# Edits to a minibinder against a bacterial endonuclease

The starting design was a helical minibinder of 91 residues, modelled with its fourth helix lying against the target, a bacterial endonuclease.

Target sequence: METEDCKGYIYILTTKDNNVLYIGSTVDLKRRLRQHKNGHTIFTHKYHLSKLVWYQEFASISNARIREKQMKKWNRQWKINIINKLNPHWTDLDL

Starting binder sequence: SEERQARLRAKARVLAPAIEYAIKNGEGKAFADFAMEFIDVLIESKNLDDMKRGYSFILQILEENPDLPAELAASVAGSLENLQDEIEAQQ

Co-folded model of the target and the binder:
């Protein structure tokens, strides 16, 4: 019930120099970003994946996770293309 | 259903050795593909013990293989995040 009825988010993190793209999904984007920023997620801490460059809200987390799976199969250039459309300067959207 | 659960378990049992084979042979792309499918199967199963064991299995592989290309490791790690969310939701 909780997860199926909840809005969901897909988000993309990157490094300071934009050289690694990390795709995640969550029901609570602000909480998740705090977890990444505080080093509570070992992988993103290890690779300094703290800059939020893109996100999208979905009506349900289930749909967000389906879309996330599709996006992970994209080549890097397709991911760069959606970032460039919404955030052409790759600034930290910092929620 | 028990038939759906049996199918999911059978798929997980095939994927686990495929994951080990891929990582041991330096096939990072195959490892990532198999690992993400394995994680999806576990989430669909909703079996808490299987999900916890699968989480530890994949996390240990990531920790033991730091030379895995970062983009591939990131893809798998994102799926592990989803698995951890499901584990936490059931606890």
């Amino acid at each position: 019930m909780e997860t199926e009825d909840c809005k969901g988010y897909i988000y993309i993190l990157t490094t300071k120099d934009n050289n690694v793209l990390y795709i995640g999904s969550t029901v609570d984007l602000k909480r998740r970003l705090r977890q990444h920023k505080n080093g509570h997620t070992i992988f993103t801490h290890k690779y300094h994946l703290s800059k939020l460059v893109w996100y999208q809200e979905f009506a349900s987390i289930s749909n967000a996770r389906i879309r996330e799976k599709q996006m992970k199969k994209w080549n890097r250039q397709w991911k760069i293309n959606i970032i460039n459309k919404l955030n052409p300067h790759w600034t930290d959207l910092d929620l | 259903s028990e038939e759906r659960q049996a199918r999911l378990r059978a798929k997980a049992r095939v994927l686990a050795p495929a994951i080990e084979y891929a990582i041991k042979n330096g096939e990072g792309k195959a490892f990532a593909d198999f690992a993400m499918e394995f994680i999806d199967v576990l989430i669909e199963s909703k079996n808490l013990d299987d999900m916890k064991r699968g989480y530890s299995f994949i996390l240990q592989i990531l920790e033991e293989n730091p030379d895995l290309p970062a983009e591939l490791a990131a893809s798998v790690a994102g799926s592990l995040e989803n698995l951890q969310d499901e584990i936490e939701a059931q606890q």

At one end of the contact surface, binder Ala70, Ala73, Ala74 and Ala77 covered a patch formed by target Val20, Tyr22, Phe43 and Tyr47, while binder Glu71 reached target Leu21 and Arg76. In the middle, binder Ser75 and Ser79 hydrogen-bonded to target Lys72. Farther along, binder Glu81, Asn82 and Asp85 met a polar region that included target Ser25, Arg32, Arg65 and Glu68. Binder helix 2 added salt bridges from Glu37 and Asp40 to target Lys69.

All structures and binding effects described here were computed, and none was measured. Each mutant was made from, and compared with, the best design at that point, called the parent sequence.

## A77W

Replacing Ala77 in binder helix 4 with tryptophan was predicted to be harmless but brought no gain. The alanine had rested against target Phe43, and the much larger indole kept that contact while extending to target Ile42. There was evidently room for a big side chain here, though filling it made little difference. Ala77 was retained.

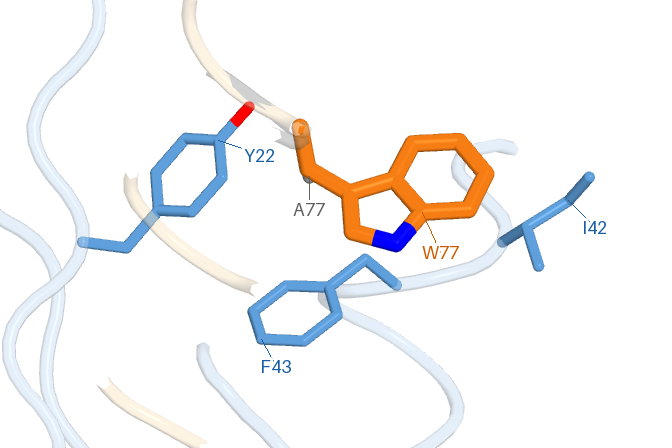
A77W, with the old side chain in gray, the new one in orange, and target Tyr22, Ile42 and Phe43 in blue. Each close-up shows one of several predicted models, with close polar atoms joined by dashes; the text counts only contacts that most of the models share.

## E81W and N82Y

The mutant combining E81W and N82Y in helix 4 ranked far lower and was dropped. In the parent sequence, binder Glu81 hydrogen-bonded to target Tyr22 and paired with target Arg32, while binder Asn82 hydrogen-bonded to target Ser25 and Glu68 and lay against Arg65. The mutant could not be placed reliably on the target. Bulky aromatics probably fitted this polar region poorly, but neither edit could be blamed individually.

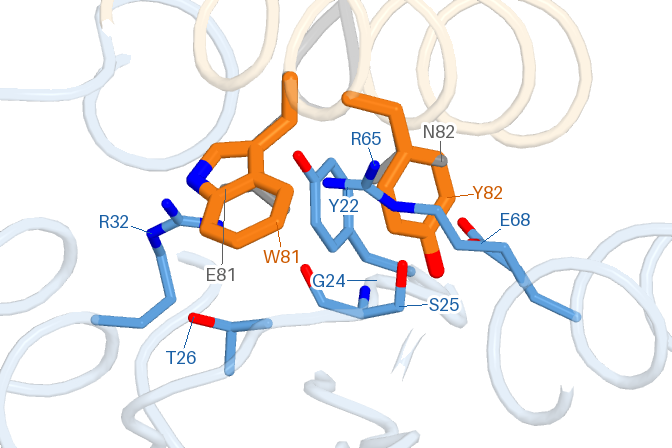
E81W and N82Y laid onto the earlier design's pose, near target Tyr22, Ser25, Arg32, Arg65 and Glu68.

## S79D

S79D, also in helix 4, left the ranking essentially unchanged. The serine's hydrogen bond to target Lys72 became a salt bridge, but the new carboxylate also sat close to the negatively charged target Glu68. Attraction and repulsion may have roughly cancelled, and the edit was not kept.

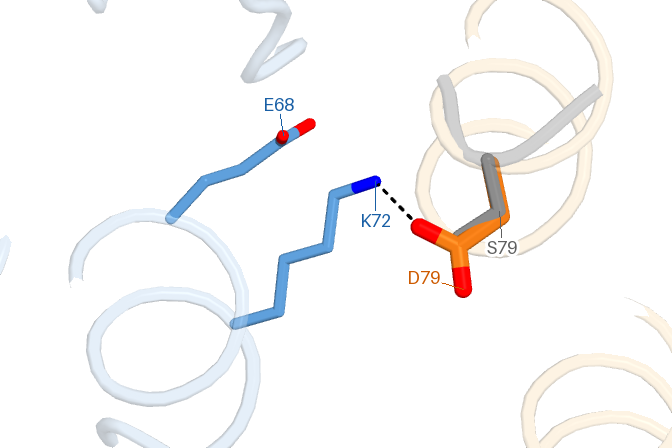
S79D beside target Glu68 and Lys72.

## D40E

The calculation neither favored nor disfavored D40E in binder helix 2. Both acids formed a salt bridge with target Lys69, and the longer glutamate also leaned against that lysine. The charge pairing seemed to work at either length, so the parent sequence stayed as it was.

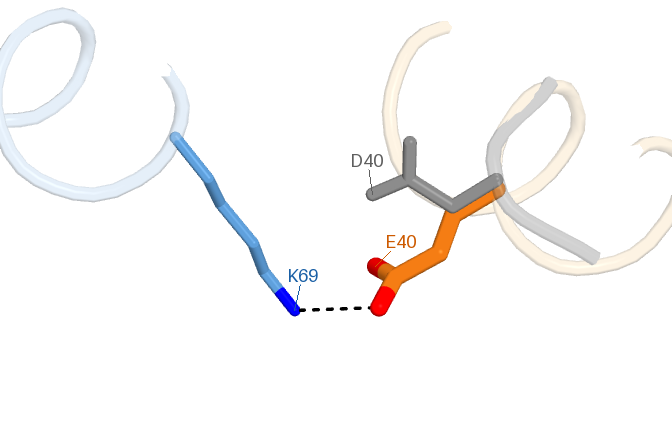
D40E next to target Lys69.

## S75P and E81G

Together, the helix 4 edits S75P and E81G were predicted to weaken binding greatly, and they were discarded. Binder Ser75 had made a backbone hydrogen bond to target Lys72, and binder Glu81 had engaged target Tyr22 and Arg32. No dependable binding arrangement emerged for the mutant. Proline lacks the amide hydrogen used in helical bonding and glycine makes a backbone more flexible, so either could have destabilized the main binding helix.

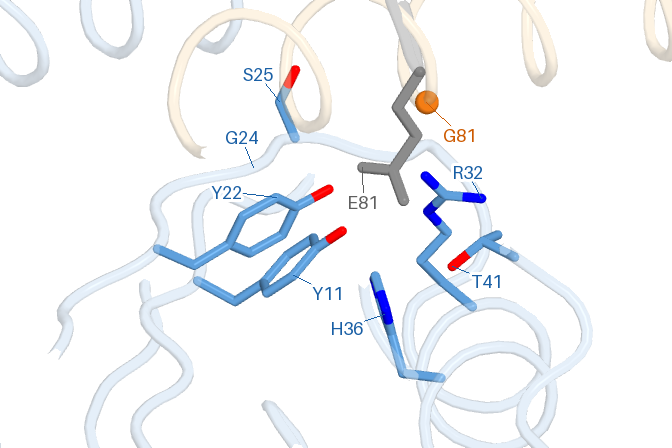
E81G among target residues including Tyr11, Tyr22, Ser25 and Arg32.

## E63Q

With E63Q in binder helix 3, the mutant ranked level with the parent sequence. Glu63 had only grazed target Ile42, and the glutamine made no lasting contact with the target. Charge appeared to matter little at this peripheral position, and the edit was left behind.

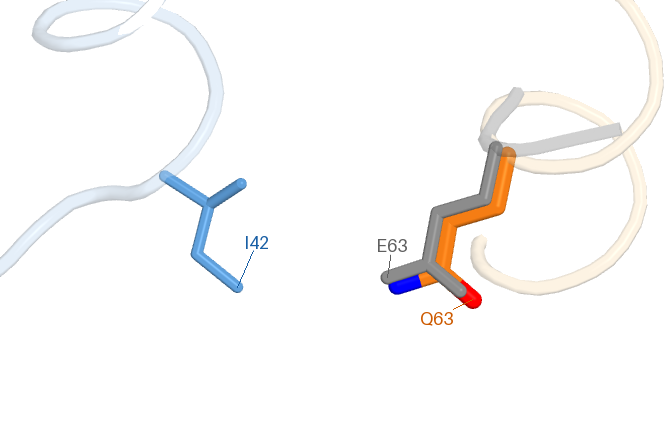
E63Q shown with target Ile42.

## S75F

S75F in helix 4 was predicted to be helpful. The phenylalanine preserved the backbone hydrogen bond to target Lys72 and additionally packed against that residue. Lysine has a long hydrocarbon stretch below its charged tip, and an aromatic ring can cover such a surface far better than serine, which plausibly explained the gain. This mutant became the parent sequence.

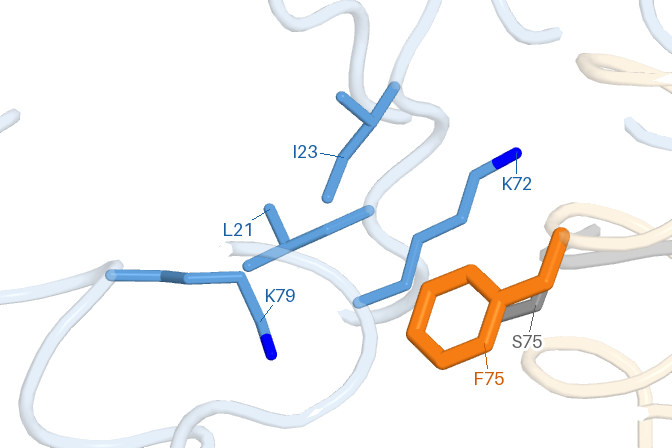
S75F with target Leu21, Ile23, Lys72 and Lys79.

## A77M and G78M

The neighboring helix 4 edits A77M and G78M were strongly disfavored by the calculation and were not adopted. Binder Ala77 had touched target Phe43, and binder Gly78 had sat just within reach of target Tyr22, Ile23, Glu68 and Lys72. The mutant's placement on the target was too uncertain to interpret. Since position 77 had already tolerated tryptophan, crowding by methionine at position 78 was the likelier cause, although that edit was not tested alone.

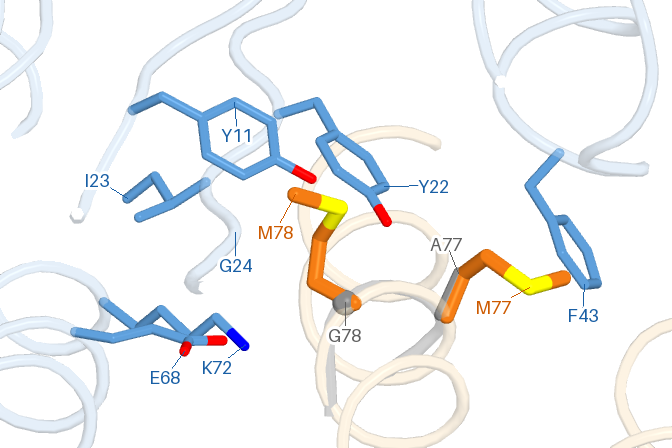
G78M and A77M laid onto the earlier design's pose, near target Tyr22, Ile23, Phe43, Glu68 and Lys72.

## K46V and L59M

Combining K46V in a binder loop with L59M in helix 3 had no appreciable effect on predicted binding. Neither position held a persistent contact with the target before or after the change, which was consistent with the neutral result. Neither edit was carried forward.

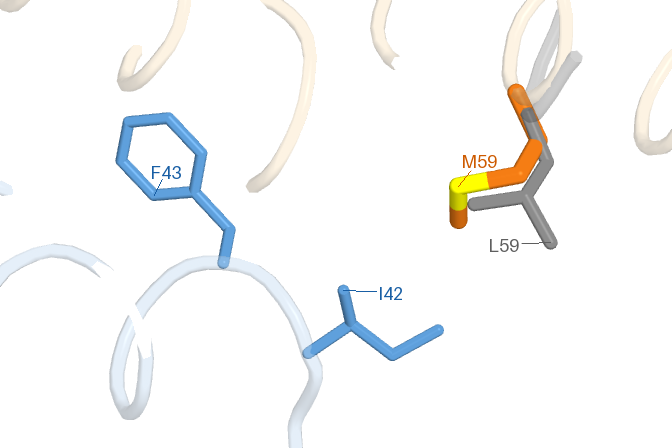
L59M shown with target Ile42 and Phe43.

## F75Y and G78S

The mutant carrying F75Y and G78S in helix 4 ranked higher and became the parent sequence. Binder Tyr75 kept the phenylalanine's contacts with target Lys72 and added a hydrogen bond to target Lys79. Where glycine had only skimmed the surface, binder Ser78 nestled against target Tyr22 and hydrogen-bonded to target Glu68, Lys72 and the backbone of Ile23. A small hydroxyl side chain seemed well matched to this confined, polar spot, though this mutant alone could not separate the edits. Elsewhere, binder Asp85 gained a salt bridge to target Arg65, and binder Ala74 lost contact with target Tyr22.

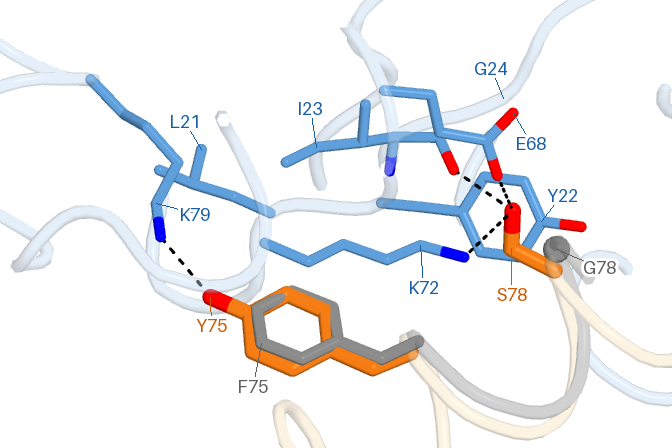
G78S and F75Y with target Tyr22, Ile23, Glu68, Lys72 and Lys79.

## Y75F

The reversion Y75F was predicted to be harmless, ranking about the same as the parent sequence. Removing the hydroxyl cost the hydrogen bond to target Lys79 but left the contacts with target Lys72 intact. That bond therefore looked dispensable, which pointed to G78S as the source of the preceding gain. The parent sequence kept Tyr75.

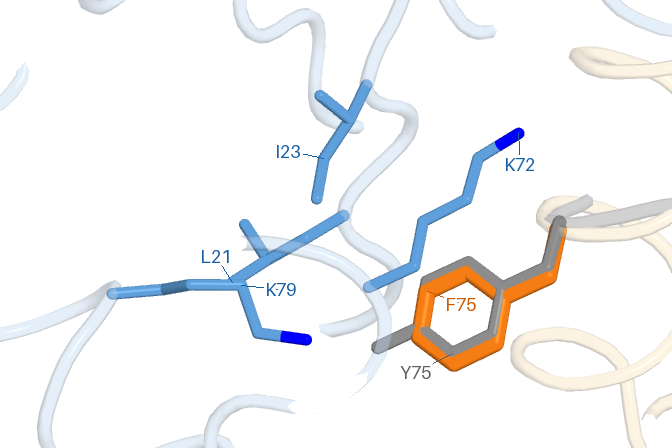
Y75F near target Leu21, Ile23, Lys72 and Lys79.

## E71W and A74I

E71W and A74I, early in helix 4, were predicted to be harmful as a pair and were set aside. Binder Glu71 had formed a salt bridge with target Arg76, whereas the tryptophan found no stable partner. Binder Ala74 had contacted target Phe43, but the isoleucine met target Tyr22 and Tyr47 instead.

Other contacts shifted too. Target Phe43 lost binder Ala73 and gained binder Leu59 and Leu62, while target Arg65 exchanged binder Asn82 and Asp85 for Glu86. The lost charge pair, a helix displaced by added bulk, or both may have been responsible.

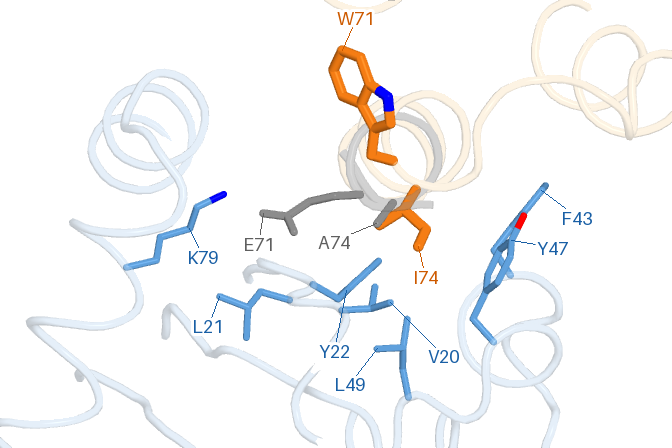
A74I and E71W with target Val20, Leu21, Tyr22, Phe43 and Tyr47.

## E86D

Shortening an acid late in helix 4 through E86D was predicted to strengthen binding. Binder Glu86 had lain near target Glu4, a like charge, whereas Asp86 formed a salt bridge with target Arg65. That arginine lost its bridge to binder Asp85 but gained a backbone hydrogen bond from binder Asn82. The benefit may have come from relieving the repulsion and rearranging the contacts around the arginine. The edit joined the parent sequence.

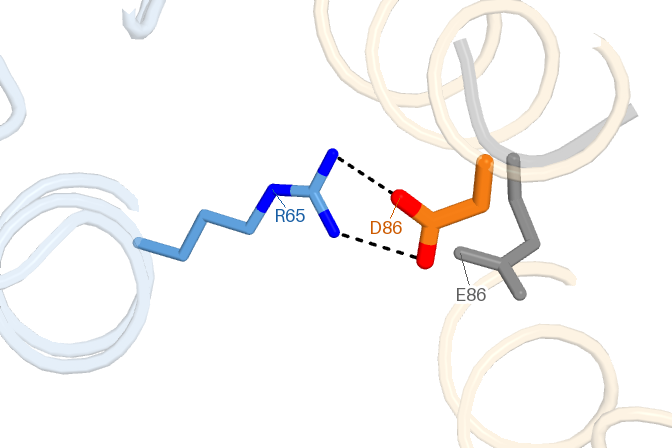
E86D beside target Arg65.

## Y75F and E81Q

The calculation favored Y75F together with E81Q, and both helix 4 edits were carried forward. Binder Phe75 again gave up the hydrogen bond to target Lys79. Binder Gln81 still rested on target Arg32 but lacked the glutamate's salt bridge to it and its hydrogen bonds to target Tyr11 and Tyr22. Binder Glu71 gained packing against target Arg76, and binder Asn82 lost its hydrogen bond to target Ser25.

Because Y75F alone had been neutral, E81Q was the likelier contributor. The contacts, mostly losses, did not explain the improvement.

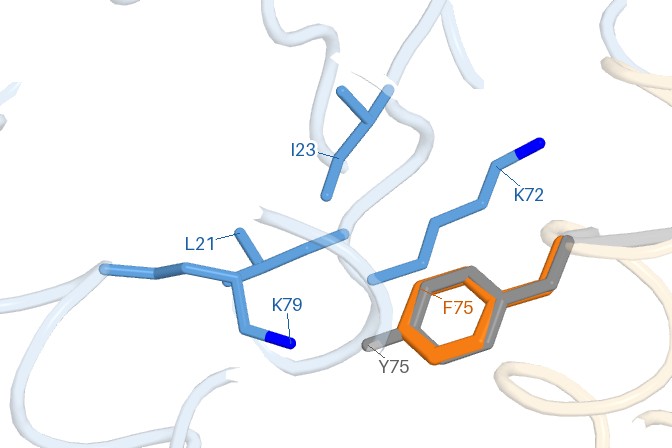
Y75F shown with target Leu21, Ile23, Lys72 and Lys79.

## F75Y

Restoring the tyrosine with F75Y made no real difference to the ranking. Binder Tyr75 regained the hydrogen bond to target Lys79 and also touched target Ile23, while binder Ala73 and Ala74 lost contact with target Phe43. The two aromatics again appeared interchangeable, supporting E81Q as the useful edit in the previous mutant. Phe75 stayed.

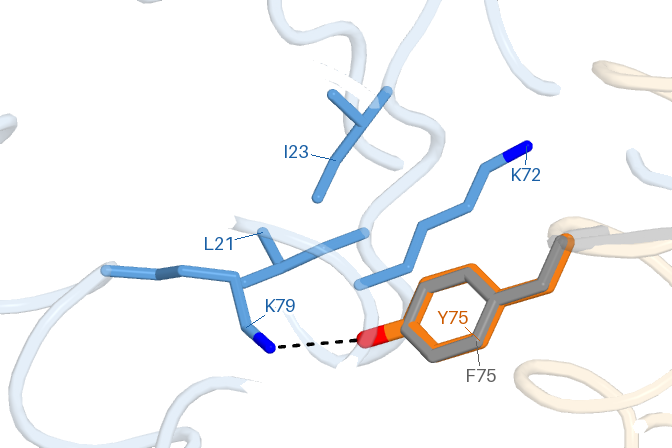
F75Y alongside target Leu21, Ile23, Lys72 and Lys79.

## S79D and N82Y

Pairing S79D with N82Y in helix 4 gave a mutant that ranked far lower and was rejected. In place of the serine's hydrogen bond, binder Asp79 formed salt bridges with target Arg65 and Lys72, but it sat near target Glu68. Binder Tyr82 lay against target Ile61 and Arg65 without the asparagine's hydrogen bonds to target Arg65 and Glu68.

Target Arg65 also switched from binder Asp86 to Asp40. Binder Met36 and Glu71 lost their packing against target Lys72 and Arg76, respectively, and binder Gln81 reached target Thr41. S79D had been neutral in the starting design, so disruption of the polar network by N82Y was the more probable cause, though it was never isolated.

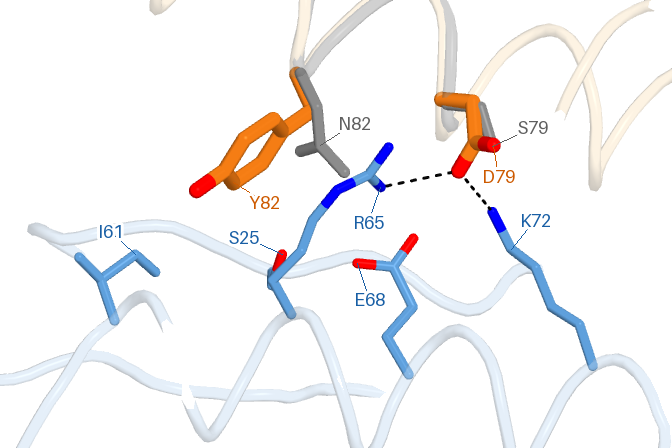
N82Y and S79D with target Ser25, Ile61, Arg65, Glu68 and Lys72.

## The design with S75F, G78S, E81Q and E86D

The best design overall carried S75F, G78S, E81Q and E86D. It ranked far higher than the starting design, and its interface was predicted with confidence.

Final binder sequence: SEERQARLRAKARVLAPAIEYAIKNGEGKAFADFAMEFIDVLIESKNLDDMKRGYSFILQILEENPDLPAELAAFVASSLQNLQDDIEAQQ

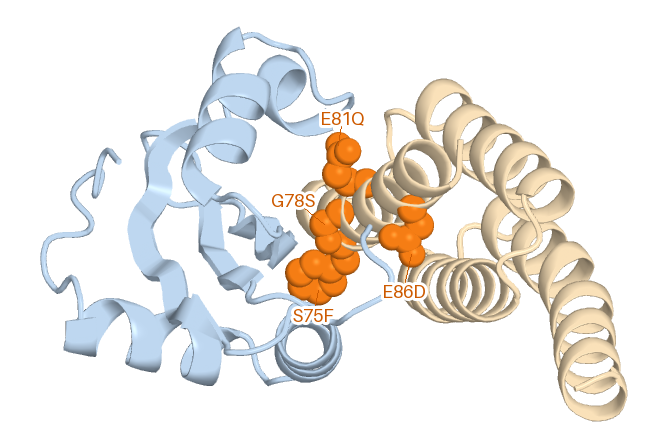
The whole final complex, with the target in pale blue, the binder in pale orange and the side chains that differ from the start as orange spheres.

## What the predictions favored against this target

The predictions favored an intact helix 4 running from nonpolar contacts to polar ones. Binder alanines 70, 73, 74 and 77 covered target Val20, Tyr22 and Phe43, flanked by binder Glu71 pairing with target Arg76. In the middle, the preferred residues were phenylalanine or tyrosine at binder position 75, against target Lys72, and a small hydrogen-bonding serine at 78, among target Tyr22, Ile23, Glu68 and Lys72.

At the polar end, the calculation favored neutral Gln81, hydrogen-bonding Asn82, and acidic Asp85 and Asp86 on the binder, facing target Arg32, Arg65 and Glu68. Either acid at binder position 40 suited target Lys69. Extra bulk at binder position 77 or a negative charge at 79 added contacts without predicted benefit.

The changes to avoid all came in pairs, so individual blame remained an inference. On the binder, they were proline at 75 with glycine at 81, methionines at 77 and 78, larger hydrophobic residues at 71 and 74, and tyrosine at 82 with either tryptophan at 81 or aspartate at 79.